# Reading the interface of a minibinder for a cytochrome c domain-containing protein

Our starting design is a 64-residue minibinder with three helices. It sits against the strands and neighbouring loops of its target, a cytochrome c domain-containing protein from Myxococcota.

Target sequence: MRPSILALSVLLAGACYDPVHADEVAALGPETPGIPEGPTHRAGQRCTTCHGGRGPSDTEYSLAGTVSRTRGKPEPLVDGTVSFTDAAGKTISATTNSVGNFWITKDSFDPVFPVRVTLQGEGIFRRMTTSIGRDGGCATCHRAEGSDPQHTGPIFLRLE

Starting binder: FNYYDVFERQYLFVKKNLGKKALEEYKKLVSQFAERLTKAQNDEEFDEVMKEVEKEYLKLLKSQ

Modelled complex:
Amino acid sequence: MRPSILALSVLLAGACYDPVHADEVAALGPETPGIPEGPTHRAGQRCTTCHGGRGPSDTEYSLAGTVSRTRGKPEPLVDGTVSFTDAAGKTISATTNSVGNFWITKDSFDPVFPVRVTLQGEGIFRRMTTSIGRDGGCATCHRAEGSDPQHTGPIFLRLE
Amino acid sequence: FNYYDVFERQYLFVKKNLGKKALEEYKKLVSQFAERLTKAQNDEEFDEVMKEVEKEYLKLLKSQ
Repeated sequence: MRPSILALSVLLAGACYDPVHADEVAALGPETPGIPEGPTHRAGQRCTTCHGGRGPSDTEYSLAGTVSRTRGKPEPLVDGTVSFTDAAGKTISATTNSVGNFWITKDSFDPVFPVRVTLQGEGIFRRMTTSIGRDGGCATCHRAEGSDPQHTGPIFLRLE
Repeated sequence: FNYYDVFERQYLFVKKNLGKKALEEYKKLVSQFAERLTKAQNDEEFDEVMKEVEKEYLKLLKSQ
């Protein structure tokens, strides 16, 4: 039989471990060489995999994503405004950075779902015609690789 | 995002046909409605604001 103290420690560690979520984190792969952890890392990935409260990051986001300037092109939207209005009528905004990333921490905004989304920049205003039901990781649906019926492509500001 | 292309269509028309000064007026028009459009709680509220946007857009076109 294993030592009681060591067995208890293993059980406690096992109780905190989620192998399915750990596999999701690992599937994102390593950081891009030359881009350190920080505001410009992992553009286009699902930020809430690490920042969703169950991942390795201590900083929890309620909403996060990445925005392209133009449909089908890799150029990021820089200095775009993404705005979120929750079911309680509270509105908050985030500005996209040099790689198109935006985030809102759960401490600053813990939305009441559903959440409606708008995007503006460069004199153009765009609305998400559906709402976010419960998952503020925009890349859950707005996948960089996918535009099949179950996923839509990256968020973009301009058609052309 | 499912796409509502009214603003991009208007932007492109003003930029191509009316020049830089009119484009800056158009950007200001969009800015004055952005908060109301963002805060709309349903499609009906959104569409009511869009009716006002179209009215102001037509005024902008006529003033050129």

The structures and binding changes here are all computed predictions, not measurements.

The binder's Phe7, Ala34, Leu37 and Phe46 gather around the target's Phe125, while binder Tyr11 lies against target Gly123 and Ile124. Among the binder's polar residues, Glu8 reaches the target's C-terminal loop, Thr38 hydrogen-bonds to its Thr85 and Thr118, and Asp43 forms salt bridges with its Arg116 and Arg127. Each trial changes the binder and is compared with the baseline, the best design so far.

## Tyr3Ile + Thr38Leu

Which way does predicted affinity move with Tyr3Ile + Thr38Leu? Sharply downward.

In the baseline, loop residue Tyr3 rests against target Arg126, and Thr38 in helix 2 bonds to the target's Thr85 and Thr118. The variant cannot be placed reliably on the target. Leucine lacks threonine's hydroxyl, which may matter beside these polar residues, but losing the tyrosine ring could also contribute.

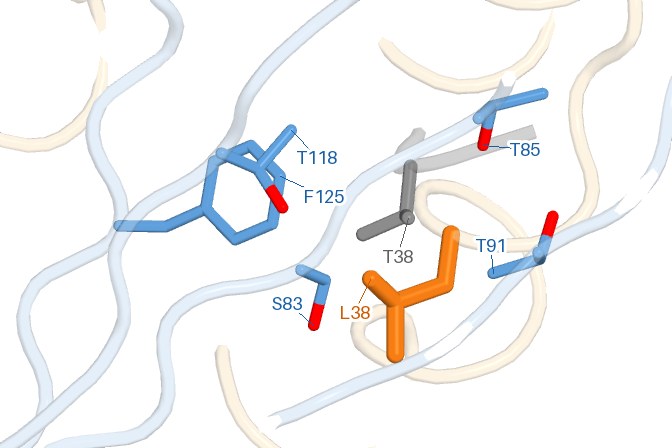
Thr38Leu beside target Thr85, Thr118 and Phe125, with the old side chain gray, the new one orange and target residues blue. The close-ups each come from a single predicted structure, whose polar contacts are dashed; the discussion ignores those that don't recur across predictions.

## Tyr4Trp + Lys39Leu + Phe46Trp

Is Tyr4Trp + Lys39Leu + Phe46Trp expected to enhance affinity or reduce it? Neither, so the baseline stands.

Trp46 in helix 3 meets target Phe125 and Arg127 as phenylalanine does, suggesting room for a larger ring. Leu39 settles against target Thr91, and position 4 still only grazes target Arg126. Binder Asn2 gains hydrogen bonds, but Thr38 loses its bond to target Thr85 and Asp43 its bridge to target Arg116. The gains and losses may cancel.

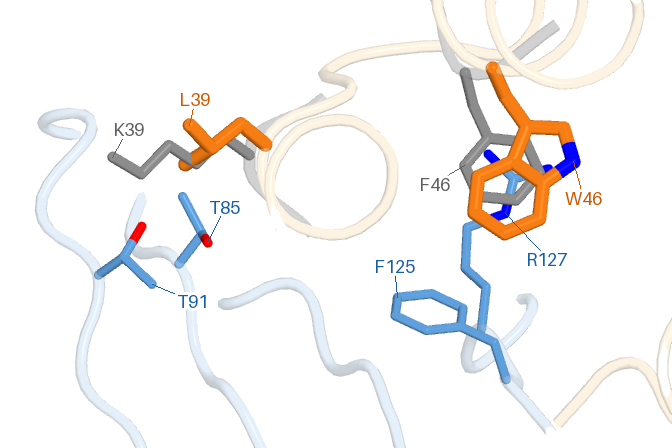
Phe46Trp and Lys39Leu with target Thr85, Thr91, Phe125 and Arg127.

## Asn2Asp + Arg36Lys + Gln41Glu

Our budget covers only variants predicted to bind better. Does Asn2Asp + Arg36Lys + Gln41Glu qualify? It doesn't; predicted binding is flat.

Asp2, in the opening loop, keeps the contact with target Thr129 and adds a salt bridge and backbone hydrogen bond to target Arg127. However, binder Asp43 loses its bridge to target Arg116, perhaps offsetting the gain. Position 36 makes no lasting contact, and position 41 stays at the fringe.

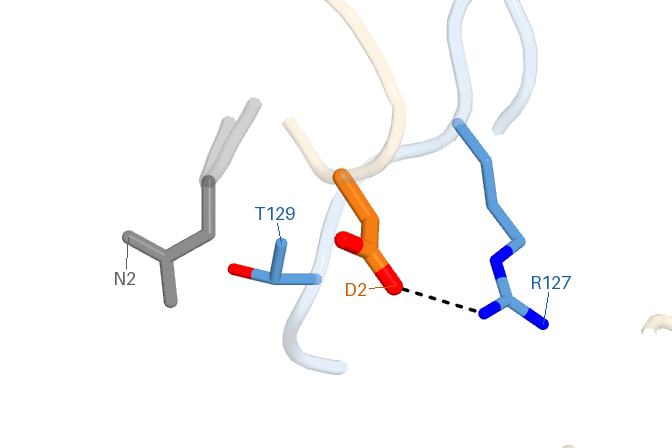
Asn2Asp with target Arg127 and Thr129, the old binder overlaid on the new pose.

## Phe7Val + Asn42Trp

Would we regret ordering Phe7Val + Asn42Trp? Probably; modelled binding gets much worse.

Phe7 in helix 1 belongs to the cluster around target Phe125, whereas loop residue Asn42 only brushes target Arg116. No dependable pose emerges for the variant. Valine may leave a hollow in the cluster, tryptophan may crowd the loop, or both.

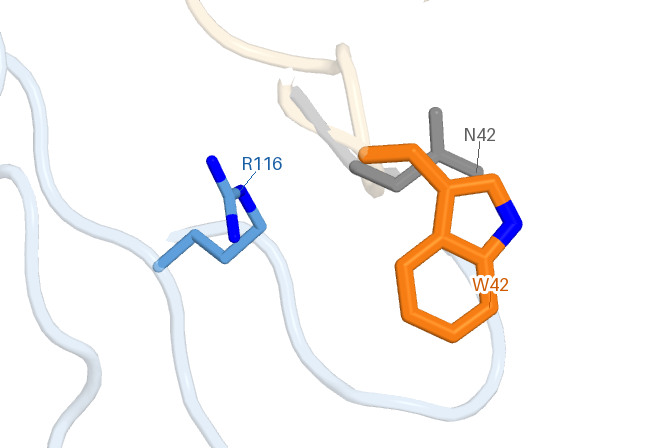
Asn42Trp near target Arg116, with the variant overlaid on the earlier pose.

## Glu8Met + Val30Asn

Where does computed affinity go with Glu8Met + Val30Asn? A long way down.

Glu8 in helix 1 lies against target Ile124, Arg158 and Leu159, and hydrogen-bonds to the backbone of Leu159 and Glu160. Methionine cannot reproduce a carboxylate's hydrogen bonding. Asn30 also puts a polar group in helix 2 where valine skims target Gly123 and Phe125. Either could explain why the variant's placement becomes uncertain.

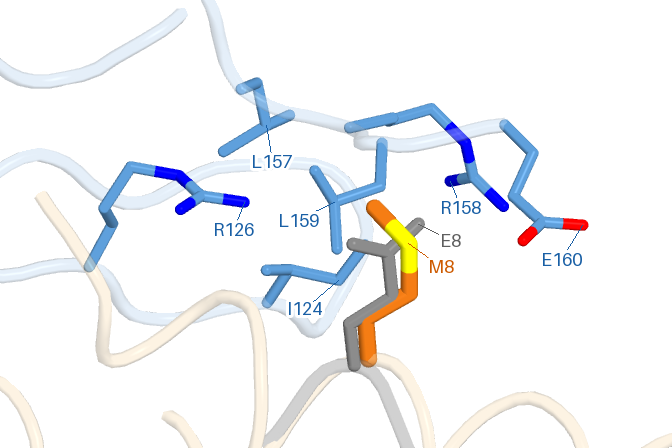
Glu8Met near target Ile124, Arg158, Leu159 and Glu160, overlaid on the earlier pose.

## Asp5Gly + Asn42Ser

Should we expect Asp5Gly + Asn42Ser to raise affinity or lower it? It is expected to raise it, and both changes enter the baseline.

These loop positions hardly meet the target before or after: position 5 grazes its Leu159 and position 42 its Arg116. Elsewhere, binder Lys39 comes to rest on target Thr91, while binder Phe1 leaves target Met128. The contacts do not readily explain the gain, though smaller side chains might let the loops settle more easily.

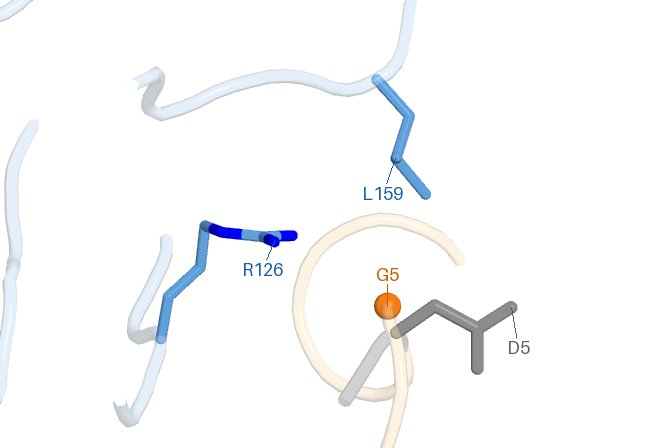
Asp5Gly with target Arg126 and Leu159.

## Leu12Tyr + Ser31Ala

If we can pay only for improvements, does Leu12Tyr + Ser31Ala make the cut? It doesn't; predicted binding falls steeply.

Leu12 in helix 1 leans on target Glu160, while Ser31 in helix 2 has no steady target partner. The variant has no convincing docked arrangement. A bulky tyrosine may fit poorly against the target's tail, although an indirect effect of Ala31 remains possible.

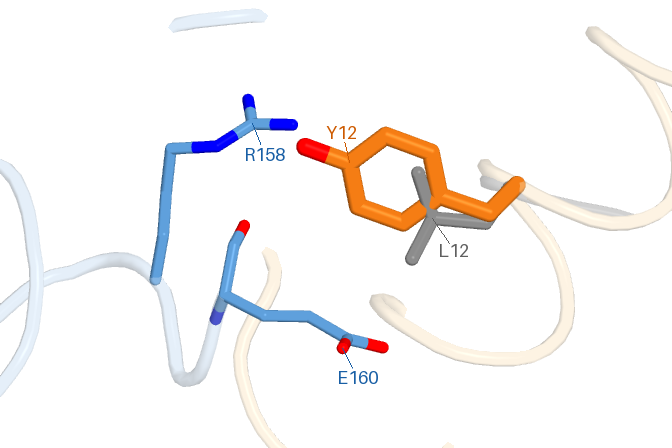
Leu12Tyr beside target Arg158 and Glu160, overlaid on the earlier pose.

## Leu12Tyr + Thr38Tyr

Is Leu12Tyr + Thr38Tyr an order we would regret? Probably; computed binding is far weaker.

Leucine's contact with target Glu160 is again at stake, and a large ring now replaces the threonine that bonds to target Thr85 and Thr118. The pose is again uncertain. Tyrosine has a hydroxyl, but holds it much farther from the backbone, so it is unlikely to stand in for threonine. Neither trial with Leu12Tyr isolates that change.

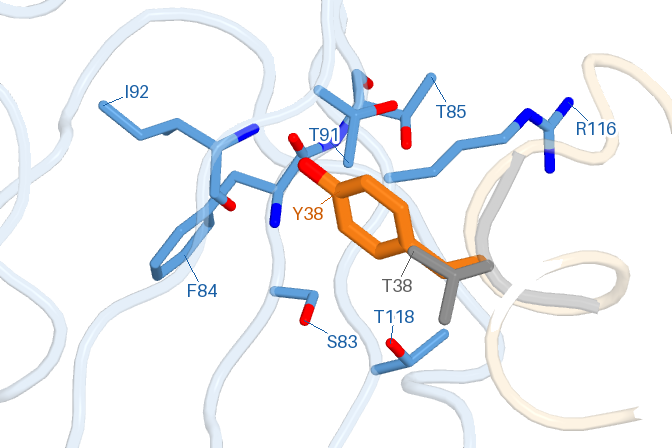
Thr38Tyr among target Ser83, Thr85, Thr91 and Thr118, overlaid on the earlier pose.

## Tyr11Val + Gln41Ile

In which direction does Tyr11Val + Gln41Ile move modelled affinity? Downward, by a lot.

Tyr11 in helix 1 covers target Gly123 and Ile124, which valine scarcely reaches. Nearby, binder Glu8 gains a salt bridge to target Arg126 but loses its contacts with Ile124, Arg158 and Glu160. New contacts from binder Tyr3 and Lys27 evidently do not compensate. Ile41 keeps the backbone hydrogen bond to target Arg116, so the missing ring is the likelier cause.

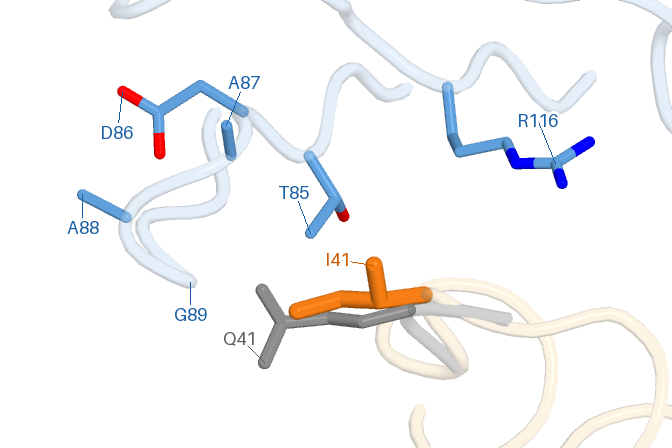
Gln41Ile with target Thr85, Asp86, Ala87 and Arg116.

## Lys39Ile + Ala40Thr + Phe46Leu

Is Lys39Ile + Ala40Thr + Phe46Leu predicted to strengthen binding or weaken it? To weaken it greatly.

In the baseline, Lys39 touches target Thr91, Ala40 brushes target Arg116, and Phe46 lies against target Phe125 and Arg127. The variant yields no trustworthy pose. Leucine lacks the flat aromatic face that suits both phenylalanine and arginine, but the two beta-branched replacements might also disturb the end of helix 2.

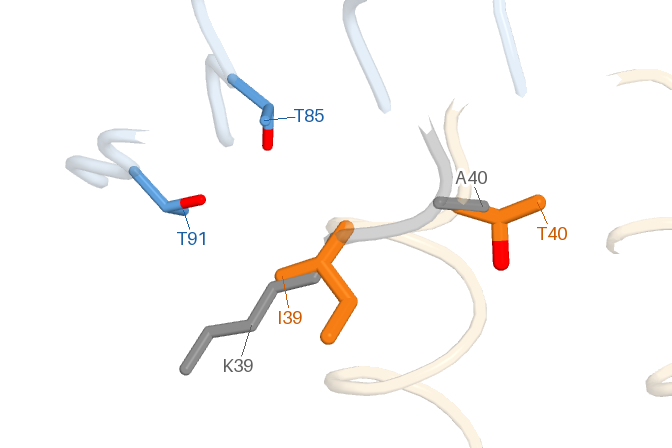
Lys39Ile and Ala40Thr with target Thr85 and Thr91.

## Tyr4Asp + Glu35Asp + Arg36Lys

With funds only for stronger binders, does Tyr4Asp + Glu35Asp + Arg36Lys qualify? It does; predicted binding goes up, and all three changes join the baseline.

Loop position 4 trades tyrosine's packing against target Leu159 for a salt bridge with target Arg126. Positions 35 and 36 in helix 2 make no steady target contact either way. Pairing a carboxylate with the arginine is the most plausible source of the gain, though it is not tested alone.

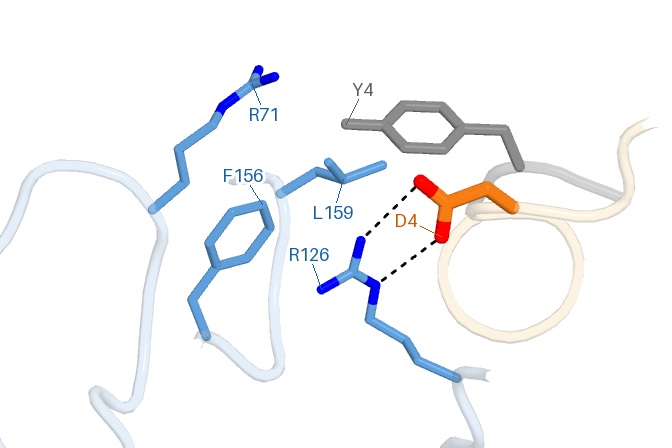
Tyr4Asp with target Arg71, Arg126, Phe156 and Leu159.

## Glu8Arg + Leu37Ile

Would we be sorry to have ordered Glu8Arg + Leu37Ile? Probably; expected binding drops sharply.

Glu8 can accept hydrogen bonds from the backbone of the target's tail, whereas arginine is a donor and brings positive charge near target Arg158. Ile37 also reshapes a helix 2 side chain that meets target Phe125. With no reliable pose for the variant, both explanations remain inferences.

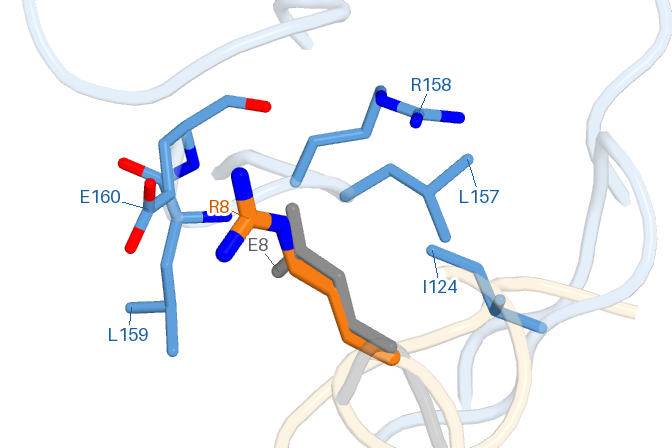
Glu8Arg near target Ile124, Arg158, Leu159 and Glu160, overlaid on the earlier pose.

## Asp4Glu + Gln41Tyr

Which way does predicted affinity shift with Asp4Glu + Gln41Tyr? It stays about where it is, and neither change is kept.

Glu4 preserves the salt bridge to target Arg126, suggesting that either acid can serve. Tyr41 spreads across target Thr85, Asp86, Ala87 and Arg116, and hydrogen-bonds to the backbone of Pro114 in place of the old bond to Arg116. Meanwhile, binder Ala34 leaves target Phe125. Broader contact at the edge may simply balance a loss at the centre.

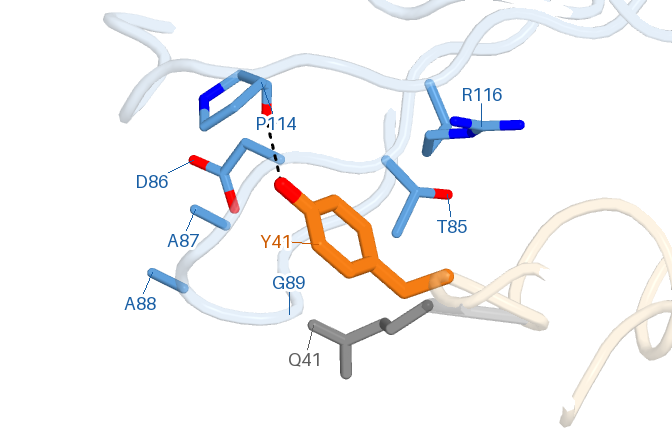
Gln41Tyr with target Thr85, Asp86, Ala87, Pro114 and Arg116.

## Asp4Tyr + Thr38Ile + Asp47Glu

Do we expect Asp4Tyr + Thr38Ile + Asp47Glu to enhance or reduce affinity? A large reduction is expected.

Tyr4 returns to target Leu159, giving up the Arg126 salt bridge. Ile38 keeps the backbone bond to target Thr85 and touches Ser83 and Phe125, but has no hydroxyl for Thr118. Binder Ala34 and Phe46 lose target Phe125, and Lys39 loses target Thr91, while position 47 remains without a steady partner. Lost polar pairing and a loosened cluster probably both contribute.

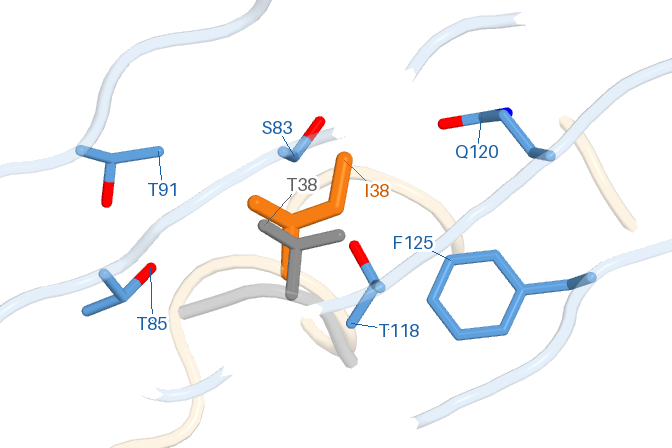
Thr38Ile among target Ser83, Thr85, Thr118 and Phe125.

## Glu8Tyr + Ala40Glu

Does Glu8Tyr + Ala40Glu earn a place in a budget reserved for gains? It doesn't; modelled binding is much poorer.

A bulky ring replaces the carboxylate that bonds to target Leu159 and Glu160, and the binder's position becomes unclear. Glu40 might seem a natural partner for nearby target Arg116, but we cannot tell whether it helps or harms. Losing Glu8 is the more likely problem, as with the methionine and arginine variants.

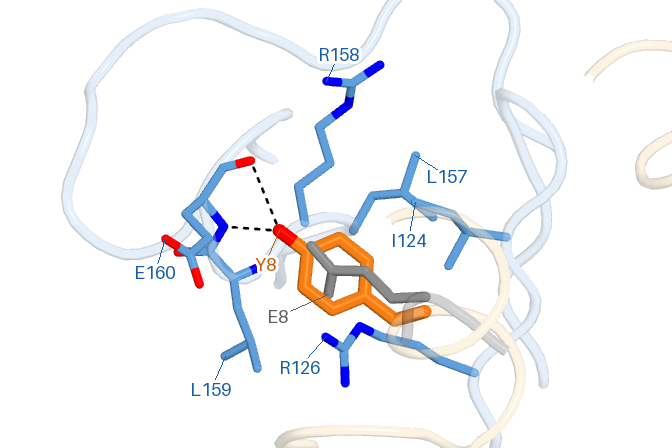
Glu8Tyr with target Ile124, Arg158, Leu159 and Glu160.

## Asp4Tyr + Thr38Met

Would ordering Asp4Tyr + Thr38Met bring regret? Probably; predicted binding is far worse.

This pair removes both the charge that meets target Arg126 and the hydroxyl beside target Thr118, and no well-defined complex results. Methionine is flexible, but it may still be too long and nonpolar for threonine's place against the strands.

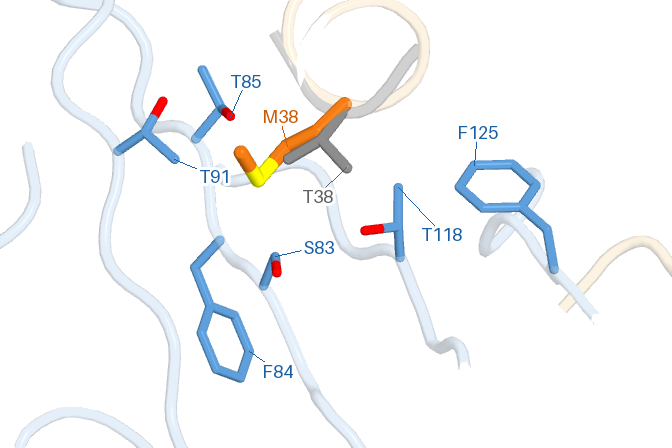
Thr38Met among target Ser83, Thr85, Thr118 and Phe125.

## Tyr26Thr + Gln64Asn

Where does Tyr26Thr + Gln64Asn take computed affinity? Steeply downward.

Tyr26 in helix 2 only skims target Gly123, and terminal Gln64 has no lasting target contact, yet the variant cannot be positioned with confidence. The contacts do not explain this. Tyr26 may help hold the binder's own helices together.

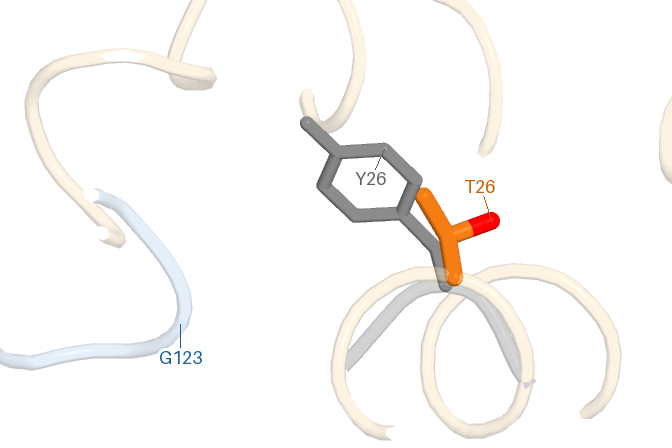
Tyr26Thr near target Gly123, overlaid on the earlier pose.

## What this target wants from a binder

The best design carries Tyr4Asp + Asp5Gly + Glu35Asp + Arg36Lys + Asn42Ser. It is predicted to bind far better than the start, with a confidently modelled interface.

Final binder: FNYDGVFERQYLFVKKNLGKKALEEYKKLVSQFADKLTKAQSDEEFDEVMKEVEKEYLKLLKSQ

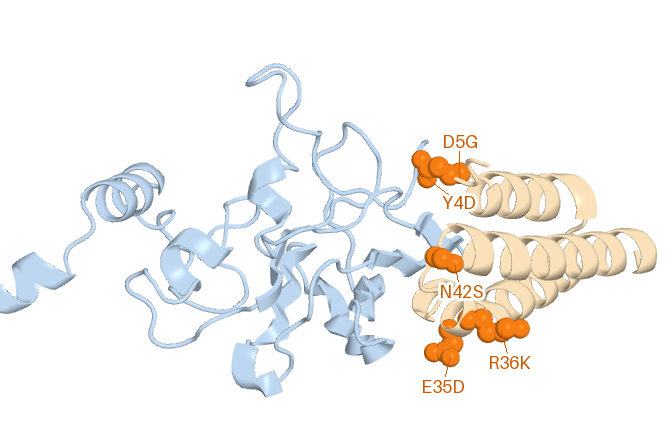
The final complex, with the target pale blue, the binder pale orange and side chains that differ from the start as orange spheres.

The predictions favor a hydrophobic cluster around target Phe125, built from binder Phe7, Ala34, Leu37 and an aromatic residue at 46, with Tyr11 covering target Gly123 and Ile124. Around it, they favor well-placed polar groups on the binder: an acid at 4 for target Arg126, Glu8 for the backbone of the target's tail, a compact Thr38 for target Thr85 and Thr118, and Asp43 for target Arg116 and Arg127. Small loop residues at binder positions 5 and 42 accompany a predicted gain.

Because every trial combines changes, these individual preferences are inferred, and those for Ala34 and Asp43 rest on contacts alone. Still, every variant that replaces Glu8 or Thr38 is predicted to bind far worse. The predictions also argue against stripping the rings from binder positions 3, 7, 11, 26 and 46, or putting tyrosine at 12. They favor adding a complementary charge at the edge while keeping the central packing and hydrogen bonds intact.